Mutating a nanobody against beta-hydroxyacyl-ACP dehydratase

The target, beta-hydroxyacyl-ACP dehydratase from Bacillaceae: MNYMDLLPHQLPFRLVEKVDTYQPSKLLRTKLNTQKLYWLDNKEEVPYSIMLEGVAQTAVIFIQLETKPLQKNEFPVLGSVKSDYIQKAPLYGGMLSFEVKPLRIHDKQAILEGKVTSNNKIIMGCILTVGVQK

The starting nanobody, numbered sequentially along its chain: DVQLVESGGGLVQPGGSLRLSCAASESIPSLNFLAWYRQGPGEQRELVAVITNDGEAYYADSVKGRFTISRDNAKNMVYLLMSNLRPEDTAVYYCNRWLLGPWGQGTQVTVSS

This is the structural model for those sequences.
Amino acid sequence: MNYMDLLPHQLPFRLVEKVDTYQPSKLLRTKLNTQKLYWLDNKEEVPYSIMLEGVAQTAVIFIQLETKPLQKNEFPVLGSVKSDYIQKAPLYGGMLSFEVKPLRIHDKQAILEGKVTSNNKIIMGCILTVGVQK
Amino acid sequence: DVQLVESGGGLVQPGGSLRLSCAASESIPSLNFLAWYRQGPGEQRELVAVITNDGEAYYADSVKGRFTISRDNAKNMVYLLMSNLRPEDTAVYYCNRWLLGPWGQGTQVTVSS
Repeated sequence: MNYMDLLPHQLPFRLVEKVDTYQPSKLLRTKLNTQKLYWLDNKEEVPYSIMLEGVAQTAVIFIQLETKPLQKNEFPVLGSVKSDYIQKAPLYGGMLSFEVKPLRIHDKQAILEGKVTSNNKIIMGCILTVGVQK
Repeated sequence: DVQLVESGGGLVQPGGSLRLSCAASESIPSLNFLAWYRQGPGEQRELVAVITNDGEAYYADSVKGRFTISRDNAKNMVYLLMSNLRPEDTAVYYCNRWLLGPWGQGTQVTVSS
């Protein structure tokens, strides 16, 4: 299965490049090469918003794998986000990893634990509420 | 290195209550999220609860409604109030900064008649 087909996003707004690991009911991890962020060339570090969007896109894939794919008239909705921004990720550091784990899934709503790493260092964690809207 | 030491575990009957405590060796930065984890016999360590820097709490589905996480930044303490305990809550409980290691010794909670 091409997991990227579950994202409604197109370039340049689709941040995640590939699924690295999927363990049903346990986790989904995706990857992004920071060189693909060529439109950020004059920045030294990956912006918070890019990291959050990467986790959110990973969450959208995960929810659909754990429940059902989005229907034509359905849109993913990010409800609430609480984040713990631990350290900066250099833009030229190479690879970002986005990981989500479920705290709770009920119907097409979920509370997820999100994590961003760069070179095996934890950059940011977040608690995401994700749902579906028509 | 911030060191966190768990205490308050013990043997309790099903339906009982315990309060776990976690003392930090130094001021925990008020911006960090704090968490309780547990590891049952032969199981992987799992997240039980997270408390954000501004006091909002999130719980694993298996404990929601029964457990309450809280923090006291002035005393460098994190607490887990466990109510209506069940045998499946038997585990070693650990506290830490959320997503971070290393892990301490933990505190054993045993729920048995």

All structures and binding effects described here are computed predictions, not measurements.

What happens when the nanobody gets leucine in place of Phe33, histidine in place of Trp98 and arginine in place of Leu100? Computed binding goes up sharply. In CDR1, Leu33 still lies against the target's Ser83 and Asp84, though without phenylalanine's Lys82 contact or backbone hydrogen bond. In CDR3, His98 covers less surface than tryptophan but keeps the hydrogen bond to the target's Glu113. Arg100 rests on the target's Ile86, which leucine only grazed, and forms a salt bridge with Asp84. The binder's Asn32, Leu47 and Val50 also gain contacts, perhaps because smaller side chains let the surfaces settle together. This step cannot apportion the credit, and all three mutations enter the template, the design on which further changes are made.

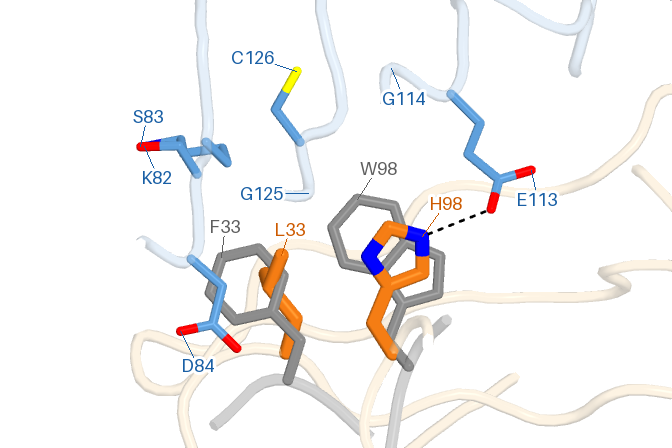
Leucine in place of Phe33 and histidine in place of Trp98 near the target's Ser83, Asp84 and Glu113, with old side chains gray, new ones orange and target residues blue. Here and below, any dashes link polar atoms that lie close in one sampled model; the text goes by what most predictions agree on, which may be fewer bonds.

How does serine in place of Glu56, in CDR2, fare? It is expected to enhance affinity, and it joins the template. Glutamate formed a salt bridge with the target's Lys82, which serine hardly reaches. The binder's Asp54 already pairs with that lysine, so a second acid may not repay the cost of shedding its water. Elsewhere, the binder's Leu33 gains a backbone hydrogen bond to the target's Asp84, while Arg100 loses its salt bridge there.

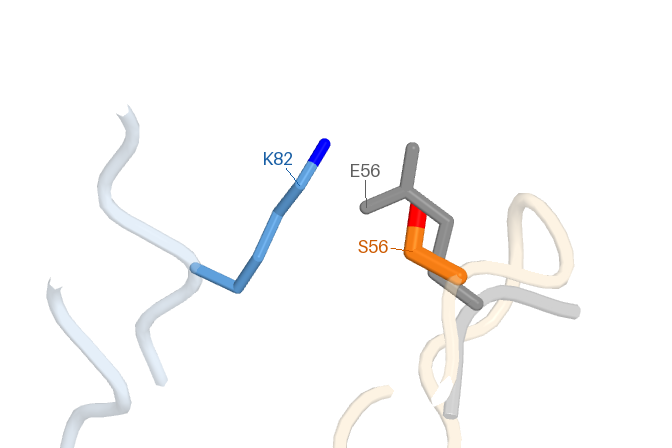
Serine in place of Glu56, beside the target's Lys82.

What about serine in place of Pro29, phenylalanine in place of Leu33 and glutamate in place of Ser56? This is expected to be a much weaker binder, so the template stands. Position 29 makes no lasting contact either way. Phe33 extends to the target's Cys126 and Ile127, and the salt bridges from Glu56 and Arg100 return. However, the backbone hydrogen bond at position 33 disappears, and the binder's Tyr58 leaves the target's Lys82. Extra salt bridges evidently do not guarantee a better prediction.

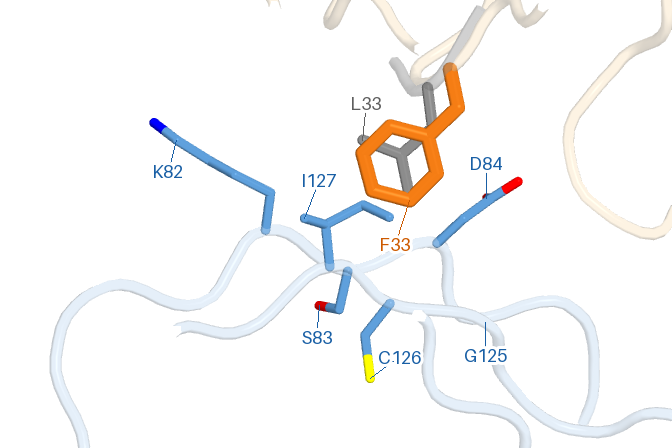
Phenylalanine in place of Leu33, near the target's Lys82, Asp84, Cys126 and Ile127.

What does methionine in place of Val50 do in CDR2? Computed binding falls steeply, and the mutation is dropped. Valine sat against the target's Ile127. With methionine, the nanobody docks differently and this residue meets the target's Pro12, Phe13 and Trp39. The longer side chain may not fit where compact valine did.

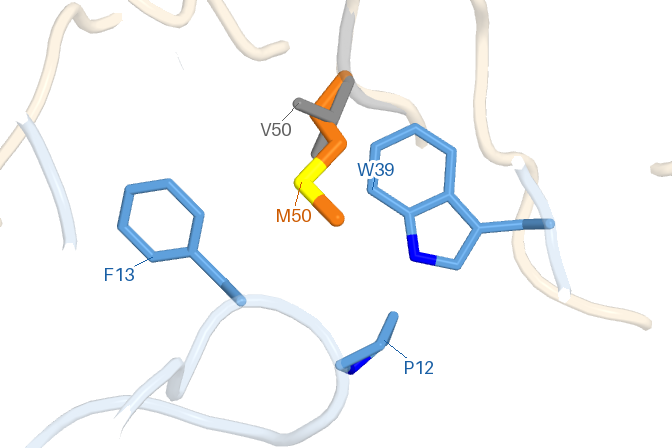
Methionine in place of Val50 near the target's Pro12, Phe13 and Trp39, with the old binder laid onto the new pose.

And asparagine in place of Leu33? It is expected to reduce affinity greatly and is not kept. Leucine lay along the target's Lys82, Ser83 and Asp84, whereas the variant has no reliable docking position. The two side chains are similar in size, which suggests that this spot needs a nonpolar surface.

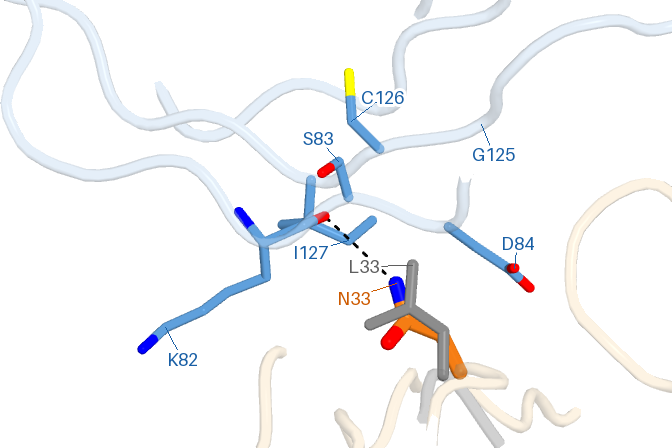
Asparagine in place of Leu33, by the target's Lys82, Ser83 and Asp84.

What follows from leucine in place of Arg100? Computed binding goes down, and the template keeps arginine. The contact with the target's Ile86 gives way to a different pose, with Leu100 against the target's His9 and Pro76. This reversal suggests that arginine contributed to the first step's gain. Its positive charge may suit the area around the target's Asp84 even without a steady salt bridge.

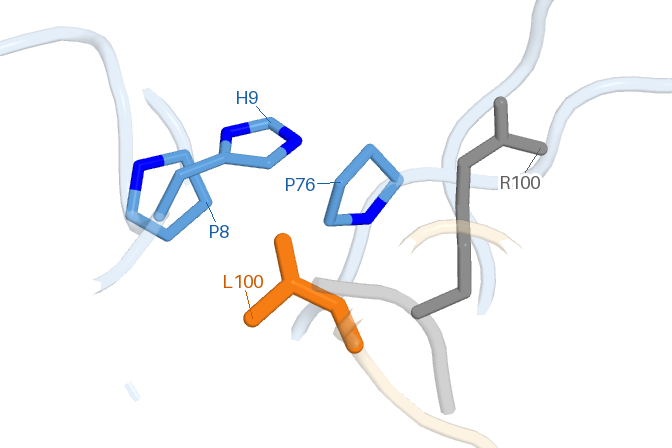
Leucine in place of Arg100 near the target's His9 and Pro76, with the old binder laid onto the new pose.

How does CDR2 respond to histidine in place of Tyr58? The variant is expected to be a far weaker binder and is set aside. Tyrosine spanned the target's Lys82, Ile111 and Ile127, but with histidine the nanobody cannot be placed with confidence. A smaller, more polar ring probably covers the two isoleucines poorly.

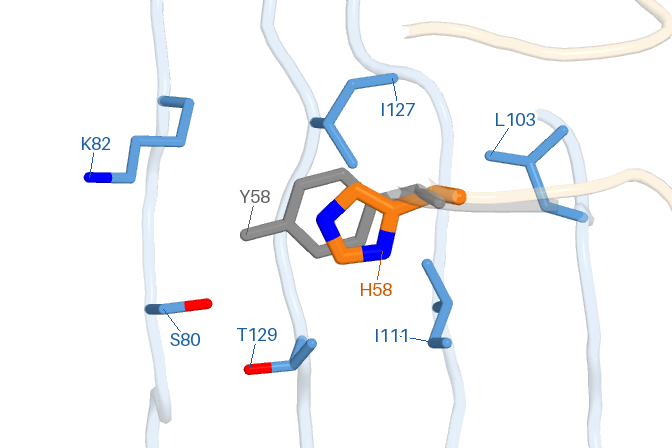
Histidine in place of Tyr58, near the target's Lys82, Ile111 and Ile127.

What comes of glutamine in place of Asn32, tyrosine in place of Leu33 and valine in place of Thr52? Together they are expected to reduce affinity sharply, and none is retained. In the template, Asn32 hydrogen-bonds to the backbone of the target's Ser83, Leu33 lies alongside, and Thr52 touches the target's Lys82. The variant yields no trustworthy pose. All three mutations border the same target strand, and their effects cannot be separated here.

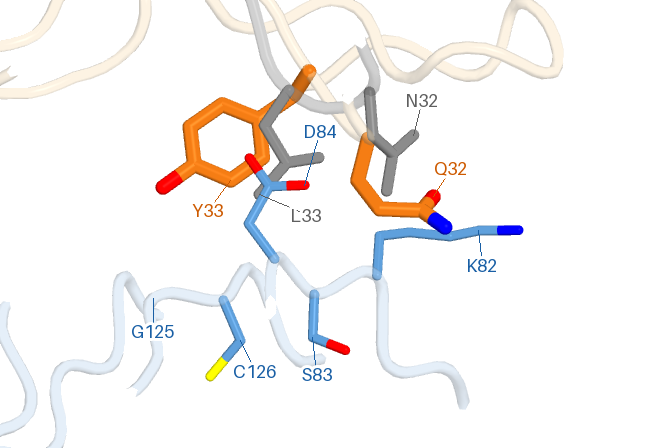
Glutamine in place of Asn32 and tyrosine in place of Leu33 near the target's Lys82, Ser83 and Asp84, with the variant laid onto the earlier pose.

What does phenylalanine in place of Leu33 do alone? Computed binding is about unchanged, and leucine stays. Phenylalanine touches the same target residues, Lys82, Ser83 and Asp84, and keeps the backbone hydrogen bond. The binder's Ser56 and Arg100 gain polar contacts, while Asn32 loses its hydrogen bond and His98 loses some packing. Either hydrophobic side chain seems acceptable here.

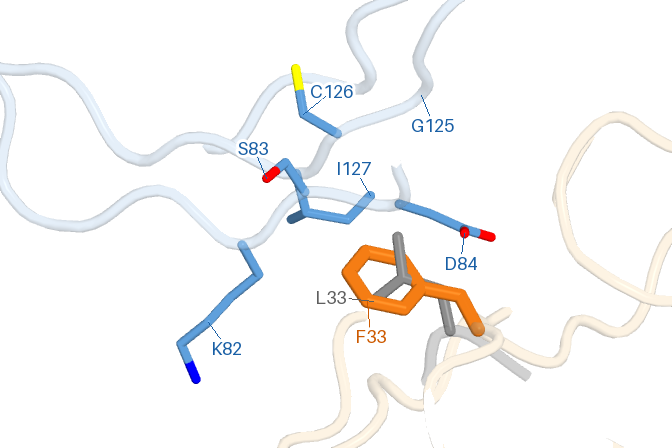
Phenylalanine in place of Leu33, against the target's Lys82, Ser83 and Asp84.

What is the effect of tryptophan in place of Asp54, in CDR2? Computed binding drops a long way, leaving the template as it is. Aspartate formed a salt bridge with the target's Lys82, and the variant has no dependable pose. With serine at binder position 56, Asp54 was the lysine's remaining acidic partner, so the lost charge may matter, as may the added bulk.

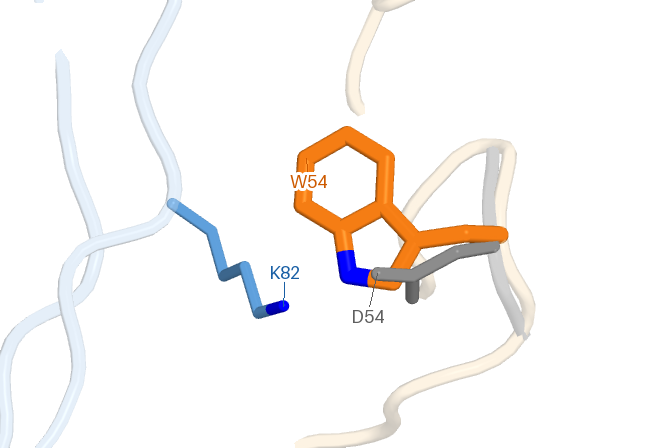
Tryptophan in place of Asp54 near the target's Lys82, with the variant laid onto the earlier pose.

Next, what of glutamate in place of Leu33, methionine in place of Tyr58 and aspartate in place of Arg100? The result is expected to be a much weaker binder and is discarded. The old residues covered the target's Lys82 to Asp84, Ile86, Ile111 and Ile127, while the new ones give no convincing complex. Two added acids near the target's Asp84 could be repelled, but the missing aromatic ring may also count.

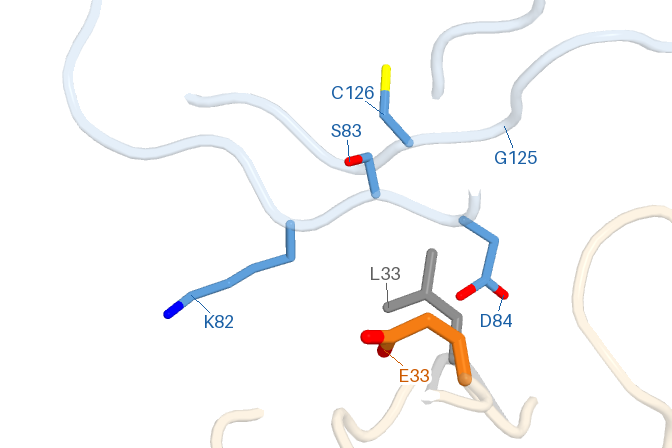
Glutamate in place of Leu33 near the target's Lys82, Ser83 and Asp84, with the variant laid onto the earlier pose.

What does serine in place of Pro29, in CDR1, do alone? Computed binding goes up, and the mutation enters the template. Neither residue touches the target steadily, so contacts do not explain the gain, though removing proline may relax the loop. Since phenylalanine at position 33 was neutral alone, the third step's loss probably came from Glu56 or from the combination.

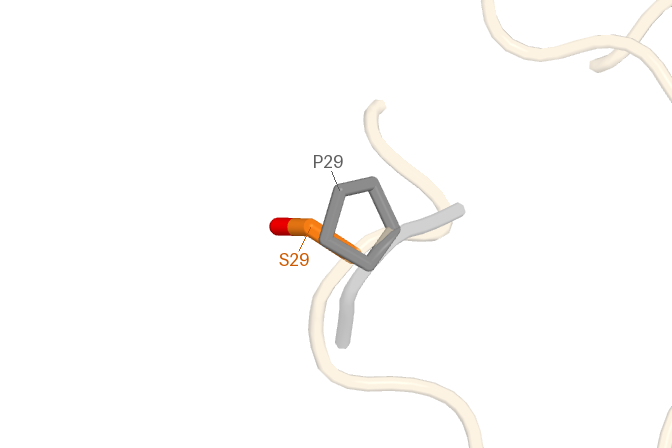
Serine in place of Pro29, with no target residue close enough to be drawn.

How do proline in place of Leu33, leucine in place of Tyr58 and arginine in place of Tyr59 fare together? They are expected to reduce affinity severely and are not adopted. In the template, Leu33 now also reaches the target's Cys126, Tyr58 covers Lys82 and two isoleucines, and Tyr59 just brushes the target's Leu103. The variant has no credible pose. Proline cannot donate a backbone hydrogen bond and leucine lacks tyrosine's broad ring, but no single cause is isolated.

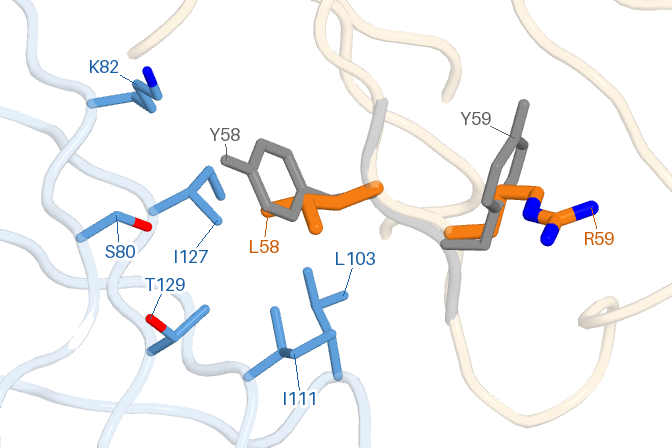
Leucine in place of Tyr58 and arginine in place of Tyr59 near the target's Leu103, Ile111 and Ile127, with the variant laid onto the earlier pose.

What about valine in place of Leu99, in CDR3? Computed binding goes down heavily, so leucine remains. Leucine lay against the target's Lys115 and Ile122, and the shorter valine trades Ile122 for Gly125. The binder's Arg97 gains a salt bridge to the target's Asp84, but Leu33 loses its backbone hydrogen bond, Tyr58 and His98 lose packing, and Lys64 nears the like-charged Arg104 of the target. One small change appears to shift the whole interface.

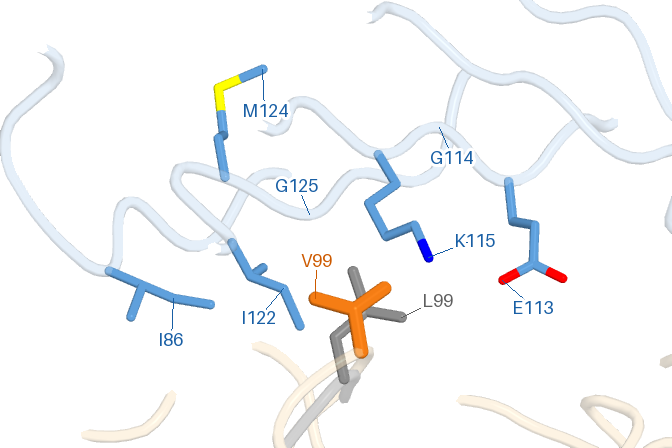
Valine in place of Leu99, near the target's Lys115, Ile122 and Gly125.

What happens with tyrosine in place of Leu33 as the only mutation? It is expected to be a far weaker binder, and the template is unchanged. Leucine's snug position along the target's strand gives way to an uncertain pose. Phenylalanine was tolerated in the preceding template, so the extra hydroxyl is the likely problem, perhaps lacking room or a hydrogen-bond partner.

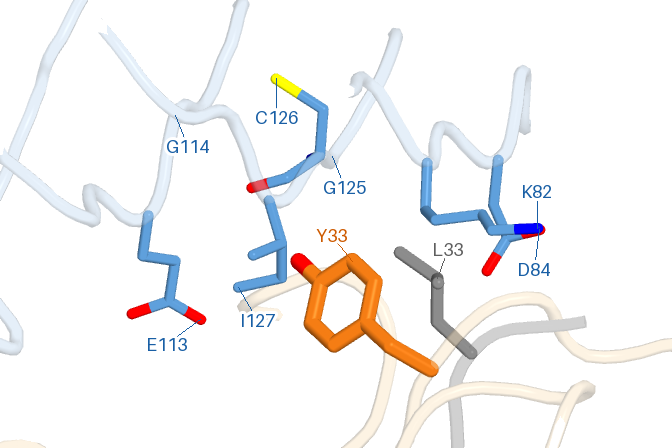
Tyrosine in place of Leu33, near the target's Lys82, Asp84, Cys126 and Ile127.

And phenylalanine in place of Ser56? This is expected to reduce affinity greatly, and serine stays. The ring rests on the target's Lys82, which serine scarcely met, while the binder's Asp61 loses its packing against the target's Arg104. Those contacts hardly explain so large a loss, but together with the glutamate result it suggests that a small residue suits this position.

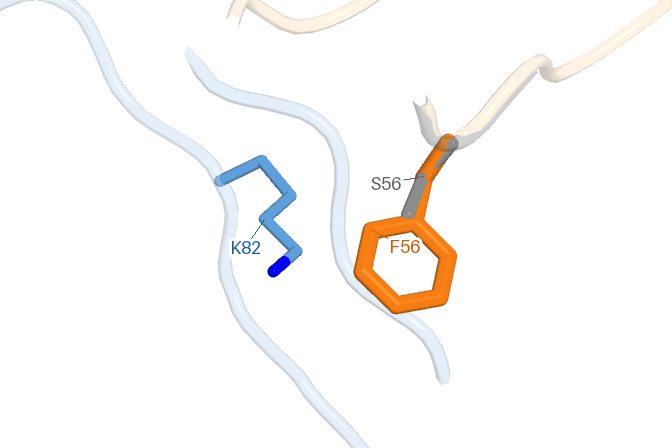
Phenylalanine in place of Ser56, beside the target's Lys82.

Where does valine in place of Leu33 lead? Computed binding falls sharply, and the mutation is left out. Valine keeps the backbone hydrogen bond and the contact with the target's Lys82, but exchanges packing on Ser83, Asp84 and Cys126 for Ile127. The binder's Asn32 and Tyr37 gain hydrogen bonds, yet Asp61 loses its backbone bond to the target's Leu103, and Leu99 leaves the target's Ile122. Being hydrophobic seems insufficient here without leucine's reach.

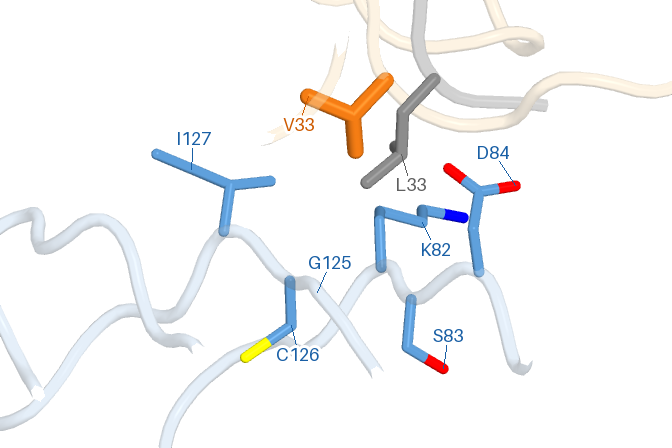
Valine in place of Leu33, near the target's Lys82, Asp84 and Ile127.

What does methionine in place of Leu99 bring? The variant is expected to be a much weaker binder and is not kept. Methionine still touches the target's Lys115 but meets Glu113 instead of Ile122. Valine lost Ile122 too, which suggests that leucine's particular shape is what makes this hydrophobic contact possible.

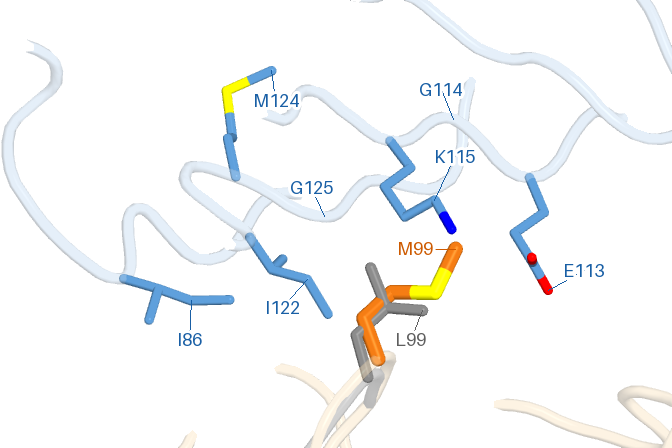
Methionine in place of Leu99, near the target's Glu113, Lys115 and Ile122.

The best design overall carries Ser29, Leu33, Ser56, His98 and Arg100. It has a confidently modelled interface and is expected to be a much stronger binder than the starting nanobody: DVQLVESGGGLVQPGGSLRLSCAASESISSLNLLAWYRQGPGEQRELVAVITNDGSAYYADSVKGRFTISRDNAKNMVYLLMSNLRPEDTAVYYCNRHLRGPWGQGTQVTVSS

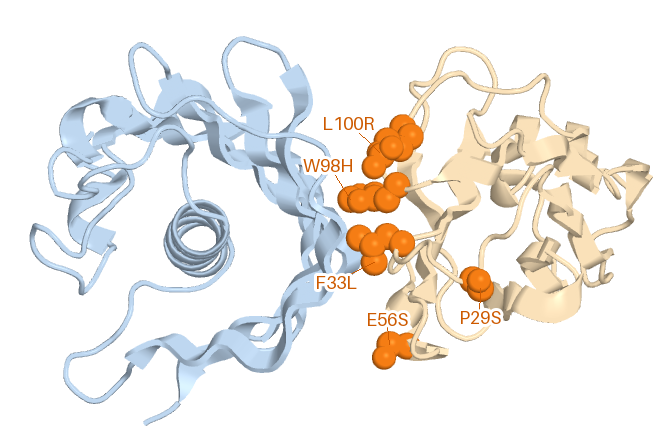
The whole final complex, with the target pale blue, the binder pale orange and the side chains that differ from the start as orange spheres.

What, then, does this target want from a binder? The predictions favor close packing across its strands, held by a few polar contacts. Along the target's Lys82 to Asp84, they favor leucine or phenylalanine at binder position 33, with a backbone hydrogen bond to Asp84 and Asn32 bonding to Ser83 next door. Around the target's Ile111 and Ile127, they favor compact Val50 and the broad ring of Tyr58. The target's Lys82 appears best served by one acid, Asp54, with a small serine at binder position 56.

In CDR3, the favored set is His98 bonding to the target's Glu113, Leu99 reaching Lys115 and Ile122, and Arg100 over Ile86, although histidine was never tested alone. The framework's Asp61 meets the target's Leu103 and Arg104, and serine is preferred to proline at binder position 29, away from the contacts.

The predictions argue against polar or short side chains at binder position 33, bulk at 50, 54 or 56, and even conservative replacements of Tyr58 or Leu99. They also give no reason to add a salt bridge at the expense of the existing fit.